Nanobody variants against a SWIM-type domain-containing protein

Our target is a SWIM-type domain-containing protein from Frankiaceae, possibly just one domain of it.

Target sequence: MDLSAAAASTTGVSEISTFCLRCGRRLTSPPSVSAGFGPGCTRHFRRTAPTLTGFTSQQLEDALELLELGGIVPLRGRRVWLTIGHRGATYRTAPTGQCTCAAGVHGKPCHHVAAVRLVVV

Starting nanobody: QVQLVESGGGMVQPGGSLRLSCAASGFTFETLYDSWVRRAPGKGPEWVSVISSDGSYRSYADSVEGRFTISRDNAKNTLYLQMNSLKPEDTALYYCARRVPGGYGKSLNYWGQGTQVTVSS

This is the structural model for those sequences.
Amino acid sequence: MDLSAAAASTTGVSEISTFCLRCGRRLTSPPSVSAGFGPGCTRHFRRTAPTLTGFTSQQLEDALELLELGGIVPLRGRRVWLTIGHRGATYRTAPTGQCTCAAGVHGKPCHHVAAVRLVVV
Amino acid sequence: QVQLVESGGGMVQPGGSLRLSCAASGFTFETLYDSWVRRAPGKGPEWVSVISSDGSYRSYADSVEGRFTISRDNAKNTLYLQMNSLKPEDTALYYCARRVPGGYGKSLNYWGQGTQVTVSS
Repeated sequence: MDLSAAAASTTGVSEISTFCLRCGRRLTSPPSVSAGFGPGCTRHFRRTAPTLTGFTSQQLEDALELLELGGIVPLRGRRVWLTIGHRGATYRTAPTGQCTCAAGVHGKPCHHVAAVRLVVV
Repeated sequence: QVQLVESGGGMVQPGGSLRLSCAASGFTFETLYDSWVRRAPGKGPEWVSVISSDGSYRSYADSVEGRFTISRDNAKNTLYLQMNSLKPEDTALYYCARRVPGGYGKSLNYWGQGTQVTVSS
């Protein structure tokens, strides 16, 4: 994806745009561009999170926060994702359940996996 | 390892001013744009403002337009938010977010731990 700012009209309104990481639609509003997902996909995450099994309520809330802050990007044809920890650490996360975060290396569930699962469904 | 560190929060009376800073370090790739995002108690993240990497584009949420000013100092790798005419509804944890290329034509946000702003009499 390219995220170059698009040139705009005369009044100081800039055209920045990106593509939603879930649905692929072009995003042009500043809140959506900042988040990396449109409001429809954000509502989808909130509706869908309670249906995920194997995660605590806190992990699901942390996953929603990670998505709403845009701390996720796909690698390798979407089989592996880069996810961001709270301190700026970067992890590799698979929707199949593996993650390189502290919990993931010990085989425990983490909110990074929950976030990736929400994006891929 | 990349890091964003917010500072400058505190308690202030309504009508007061604060200036937030966000010091960035460890980034080795081009910044696409930087944002301020806030989270009020019990609420999800709310986008506040965005600035392009060269400073040529700026945009604000309606609730802060005319009162807040985003800026950046590229020599210091620092993002700022000048907040004037503060109101109780501006009370929130404020954090900066930096959107950078994540490979394969995609981008992702990094964010810091946040700095608390409390506006109360």

The site on the target includes helical stretches around Pro30 to Ala35 and Glu65 to Leu69, strand residues such as Val73 and Ile84, and nearby loops. Every structure and binding effect here is a computed estimate, presumably a sensible one, and none is a measurement. Each design makes one swap in the baseline, the best nanobody so far.

Problem: Would you expect tyrosine in place of Pro101, in the binder's CDR3 loop, to destabilise the complex?

Solution: Yes, the complex is likely destabilised. Proline has no lasting contact with the target, and the tyrosine design cannot be placed reliably, so contacts offer no explanation. The baseline stays.

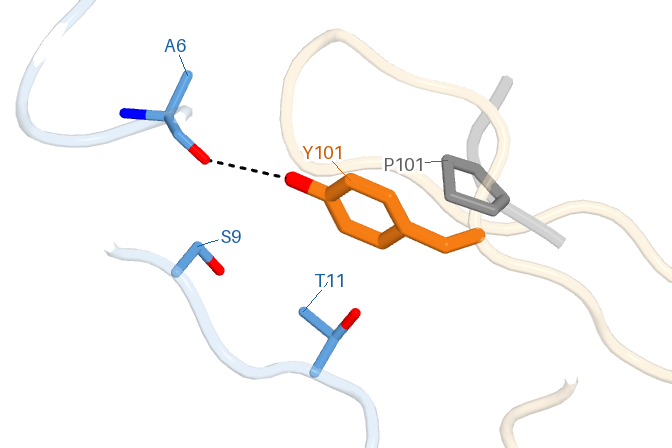
Tyrosine (new, orange) in place of Pro101 (old, gray), with target residues Ala6, Ser9 and Thr11 in blue. The close-ups each come from a single predicted structure, whose polar contacts are dashed; a bond that most other predictions lack is treated as absent in the text.

Problem: Characterise the effect on binding of methionine in place of Ser59, in CDR2.

Solution: Unfavourable: predicted binding suffers. Both side chains rest against the target's Pro30. Methionine finds no new partner, so its length and flexibility may be a cost without a return. We keep serine.

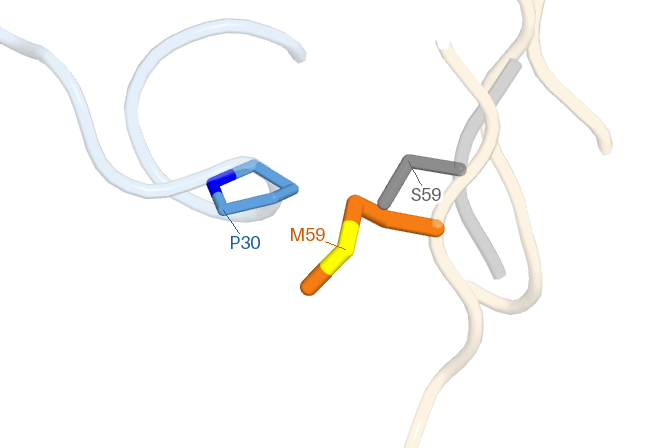
Methionine in place of Ser59, with target Pro30.

Problem: Does leucine in place of Gly102, in CDR3, weaken or strengthen binding?

Solution: It greatly strengthens predicted binding. Glycine only grazes target Val73, while leucine brushes both Val73 and Leu82. Binder Lys106 gains a hydrogen bond to the backbone of target Pro74 but leaves target Leu21, and binder Arg99 loses its bond to the backbone of target Val33. Such light contacts hardly explain so large a gain; perhaps replacing flexible glycine also steadies the loop. This design becomes the baseline.

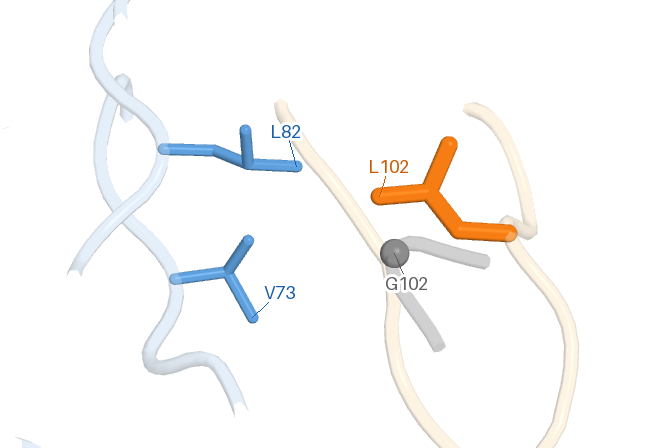
Leucine in place of Gly102, with target Val73 and Leu82.

Problem: Would you expect arginine in place of Lys106, in CDR3, to destabilise the complex?

Solution: No, stability likely stays about the same. Arginine keeps the positive charge and the packing against target Val73. It lacks the hydrogen bond to the backbone of target Pro74, which suggests that bond is dispensable. Lysine stays.

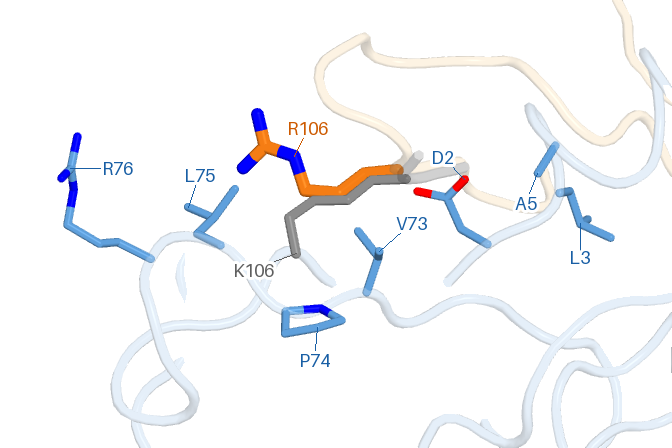
Arginine in place of Lys106, with target residues including Val73 and Pro74.

Problem: Characterise the effect of alanine in place of Arg99, in CDR3.

Solution: Unfavourable: binding is expected to suffer. Arginine hydrogen-bonds to the backbone of target Ser34, whereas alanine holds on to nothing. The nanobody shifts, and its Lys106 loses the bond to target Pro74. Alanine is probably too short to reach the helix, and we leave it behind.

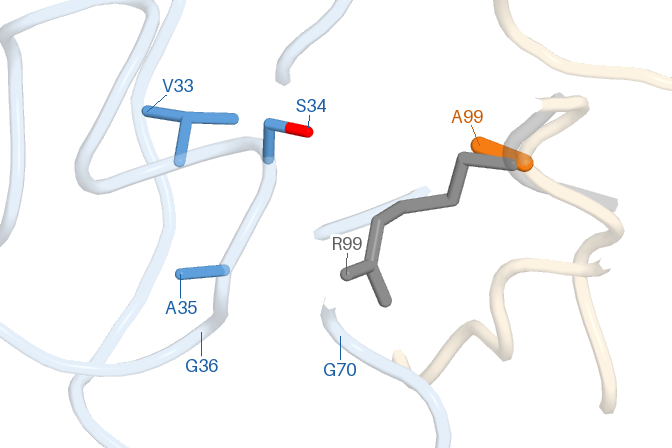
Alanine in place of Arg99, with target residues including Val33, Ser34 and Gly70.

Problem: Does serine in place of Asp54, in CDR2, weaken or strengthen binding?

Solution: Neither; predicted binding is steady. Neither residue engages the target consistently, so the negative charge seems to matter little. The baseline is unchanged.

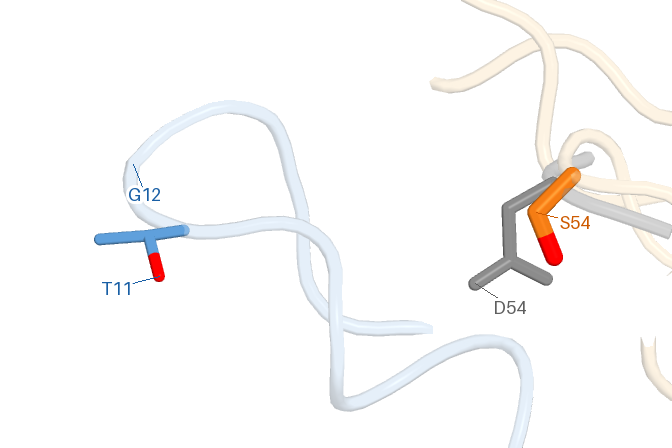
Serine in place of Asp54, with target Thr11 and Gly12.

Problem: With Leu102 now beside it in the binder, would you expect tyrosine in place of Pro101 to destabilise the complex?

Solution: No, this time the complex is likely stabilised. Neither proline nor tyrosine keeps a regular target contact here. Elsewhere, binder Val2 settles against target Gly88, and binder Asn109 loses a hydrogen bond to the backbone of target Ser34. The benefit may come indirectly, through loop shape. Notice that one changed neighbour reverses the verdict on the same swap. Tyr101 joins the baseline.

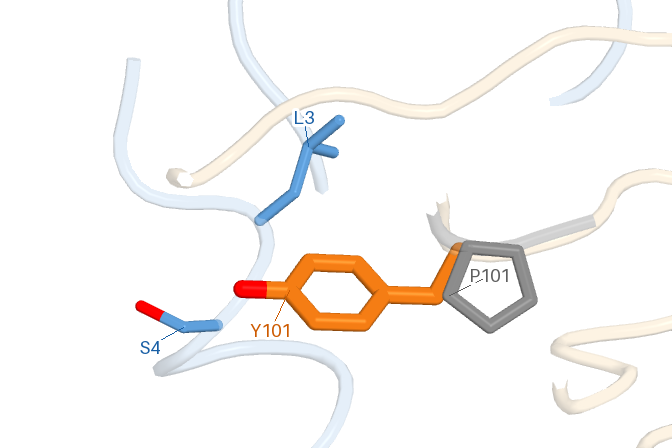
Tyrosine in place of Pro101, with target Leu3 and Ser4.

Problem: Characterise the effect of tyrosine in place of Lys106.

Solution: Neutral: modelled binding is essentially unaltered. Tyrosine still lies against target Val73, but its other packing moves from Pro74 to Leu75, and its hydrogen bond from the backbone of Pro74 to that of Arg76. The nanobody repositions: its Arg39 forms a salt bridge with target Glu68 instead of Glu65, and its Tyr33 picks up target Ala6 and Ala7. Its Val37 and Trp47 leave target Leu69 and Pro30, respectively. Gains and losses apparently cancel, and we keep lysine.

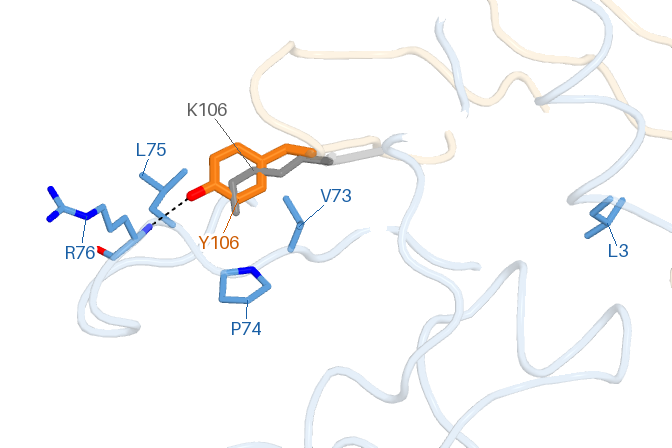
Tyrosine in place of Lys106, with target Leu3 and Val73 through Arg76.

Problem: Does asparagine in place of Tyr101 weaken or strengthen binding?

Solution: Neither; computed binding holds level. Neither side chain has a persistent target partner, so the earlier gain may owe more to removing proline's backbone constraint than to adding a ring. Tyrosine remains.

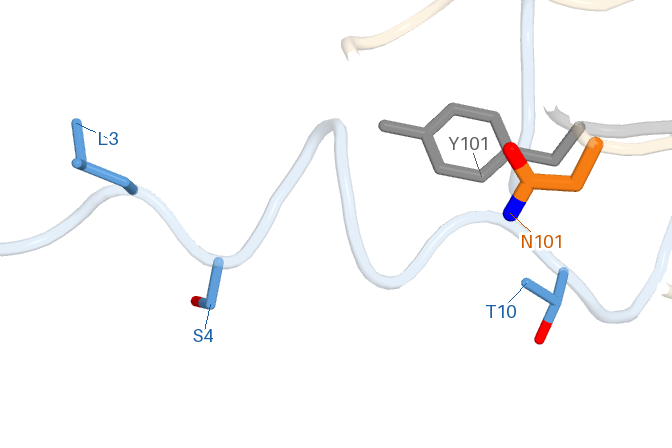
Asparagine in place of Tyr101, with target Leu3, Ser4 and Thr10.

Problem: Would you expect alanine in place of Ser56, in CDR2, to destabilise the complex?

Solution: No, stability is likely much the same. Neither residue makes sustained contact, so the target presumably has little use for this hydroxyl. Serine stays.

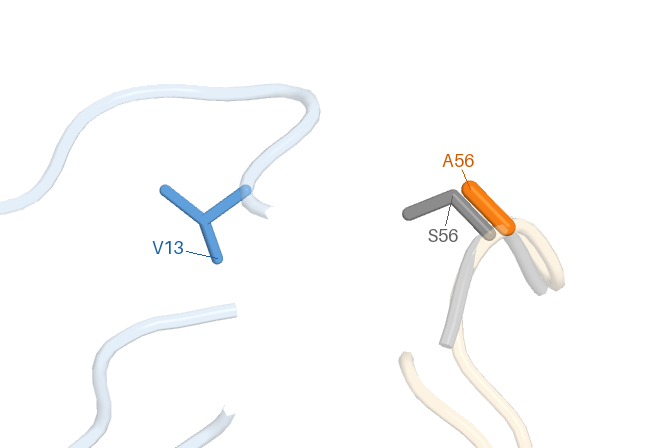
Alanine in place of Ser56, with target Val13.

Problem: Characterise the effect of leucine in place of Arg99.

Solution: Favourable: predicted binding improves. In this baseline, arginine hydrogen-bonds to the backbones of target Ser34 and Gly70. Leucine gives up those bonds and nestles against target Val33 and Ser34. Binder Tyr33 and Val50 gain contact with target Pro30, while binder Trp47 moves from that proline to target Ser34. Unlike alanine, leucine plausibly fills the space, and it does so without the cost of burying a charge. We carry Leu99 forward.

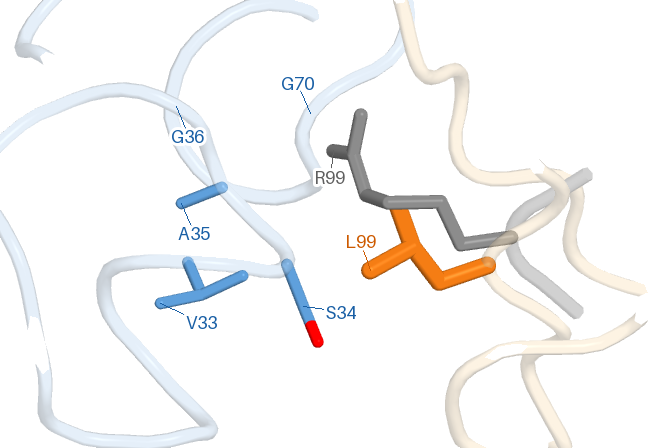
Leucine in place of Arg99, with target residues including Val33, Ser34 and Gly70.

Problem: Does valine in place of Tyr57, in CDR2, weaken or strengthen binding?

Solution: Neither; the prediction hardly moves. Valine retains target Ser14 and trades Pro30 for Glu15. Binder Tyr33 adds a hydrogen bond to the backbone of target Ile16, and binder Trp47 and Val50 reach target Ala35 and Pro31, respectively. These adjustments may make up for the missing ring. We keep tyrosine.

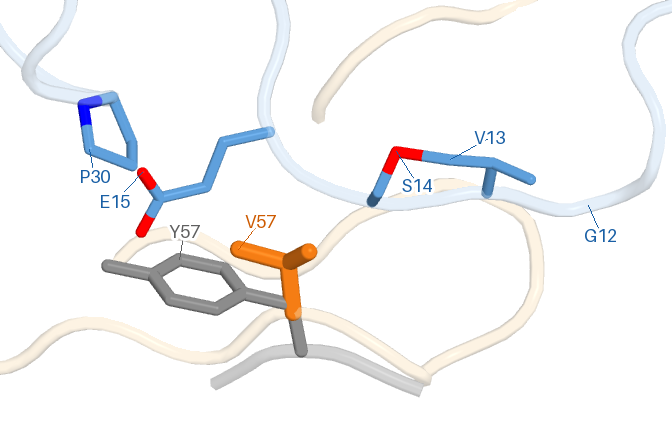
Valine in place of Tyr57, with target residues including Ser14, Glu15 and Pro30.

Problem: Would you expect histidine in place of Tyr104, in CDR3, to destabilise the complex?

Solution: No, the complex is likely about as stable. Although Tyr104 touches target Leu75 in the starting design, neither ring has a dependable contact now, which may explain the tolerance. The baseline stands.

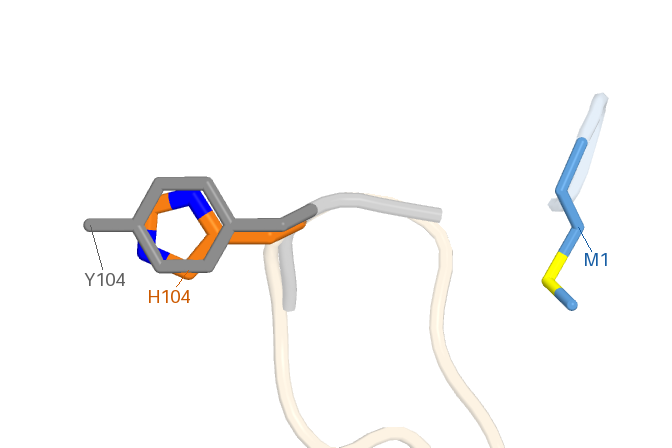
Histidine in place of Tyr104, with target Met1.

Problem: Characterise the effect of tryptophan in place of Asn109, in CDR3.

Solution: Strongly unfavourable: predicted binding suffers badly. Asparagine hydrogen-bonds to the backbone of target Leu69 and sits against target Gly70, with which it also shares a backbone-to-backbone hydrogen bond. With tryptophan, no trustworthy arrangement of the complex emerges. The bulky ring probably cannot fit this close, polar approach. Asparagine stays.

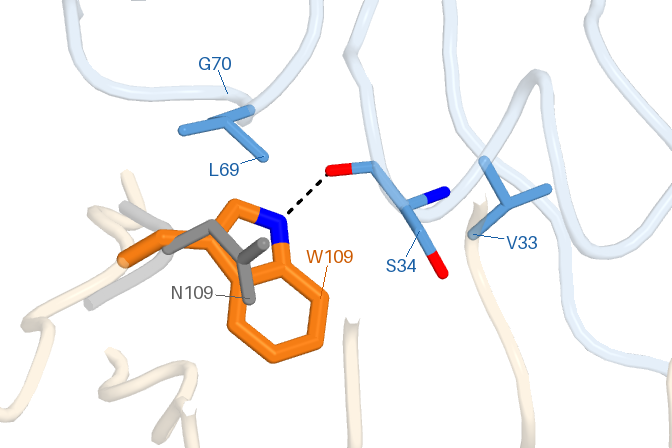
Tryptophan in place of Asn109, with target Val33, Ser34, Leu69 and Gly70.

Problem: Does glycine in place of Leu99 weaken or strengthen binding?

Solution: It sharply weakens predicted binding. The packing against target Val33 and Ser34 disappears, and the nanobody moves. Its Tyr33, Tyr57 and Tyr110 lose target Ile16, Ser14 and Thr90, respectively. New contacts from binder Pro45 to target Glu65 and binder Leu102 to target Val73 apparently cannot compensate. As with alanine, too little side chain seems to leave the interface unsupported. We keep leucine.

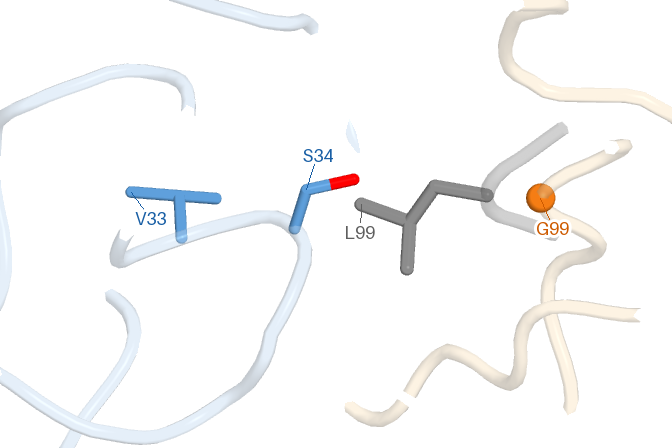
Glycine in place of Leu99, with target Val33 and Ser34.

The best design of the series has leucine in place of Arg99, tyrosine in place of Pro101 and leucine in place of Gly102. It is predicted to bind far better than the start, and its interface is modelled with confidence.

Final nanobody: QVQLVESGGGMVQPGGSLRLSCAASGFTFETLYDSWVRRAPGKGPEWVSVISSDGSYRSYADSVEGRFTISRDNAKNTLYLQMNSLKPEDTALYYCARLVYLGYGKSLNYWGQGTQVTVSS

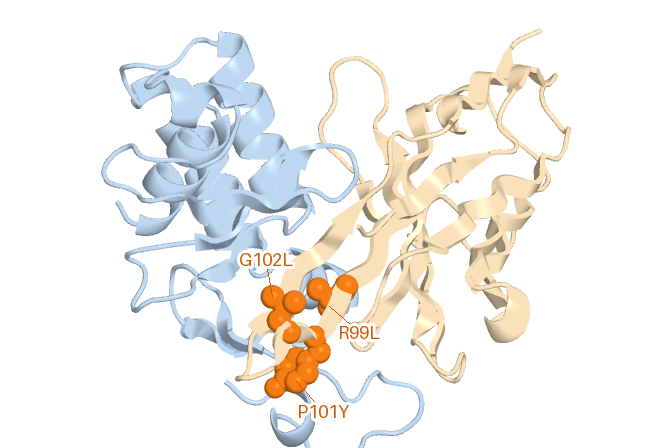
The whole final complex, with the target pale blue, the binder pale orange and side chains that differ from the start as orange spheres.

So what does this target want from a binder? The predictions favour a CDR3 with enough side chain at position 99 to reach target Val33 and Ser34, with nonpolar leucine ahead of arginine. They favour leucine over glycine at 102, and compact, polar asparagine at 109, against the target backbone at Leu69 and Gly70. Once Leu102 is present, position 101 takes tyrosine or asparagine about equally well, although tyrosine does touch target Leu3 in the final model.

Around these, the modelled interface rests on residues that no swap tests. Binder Leu108, Tyr110 and Trp111 gather around target Ile84, binder Val37 and Pro45 cover target Leu69, and binder Tyr33 and Trp47 lie along the target helix from Pro30 to Ser34. These nonpolar and aromatic contacts are joined by a salt bridge from binder Arg39 to target Glu65.

Binder positions 54, 56, 57, 104 and 106 tolerate the swaps tried. The predictions argue against alanine or glycine at 99, tryptophan at 109, methionine at 59, and tyrosine at 101 while glycine still occupies 102.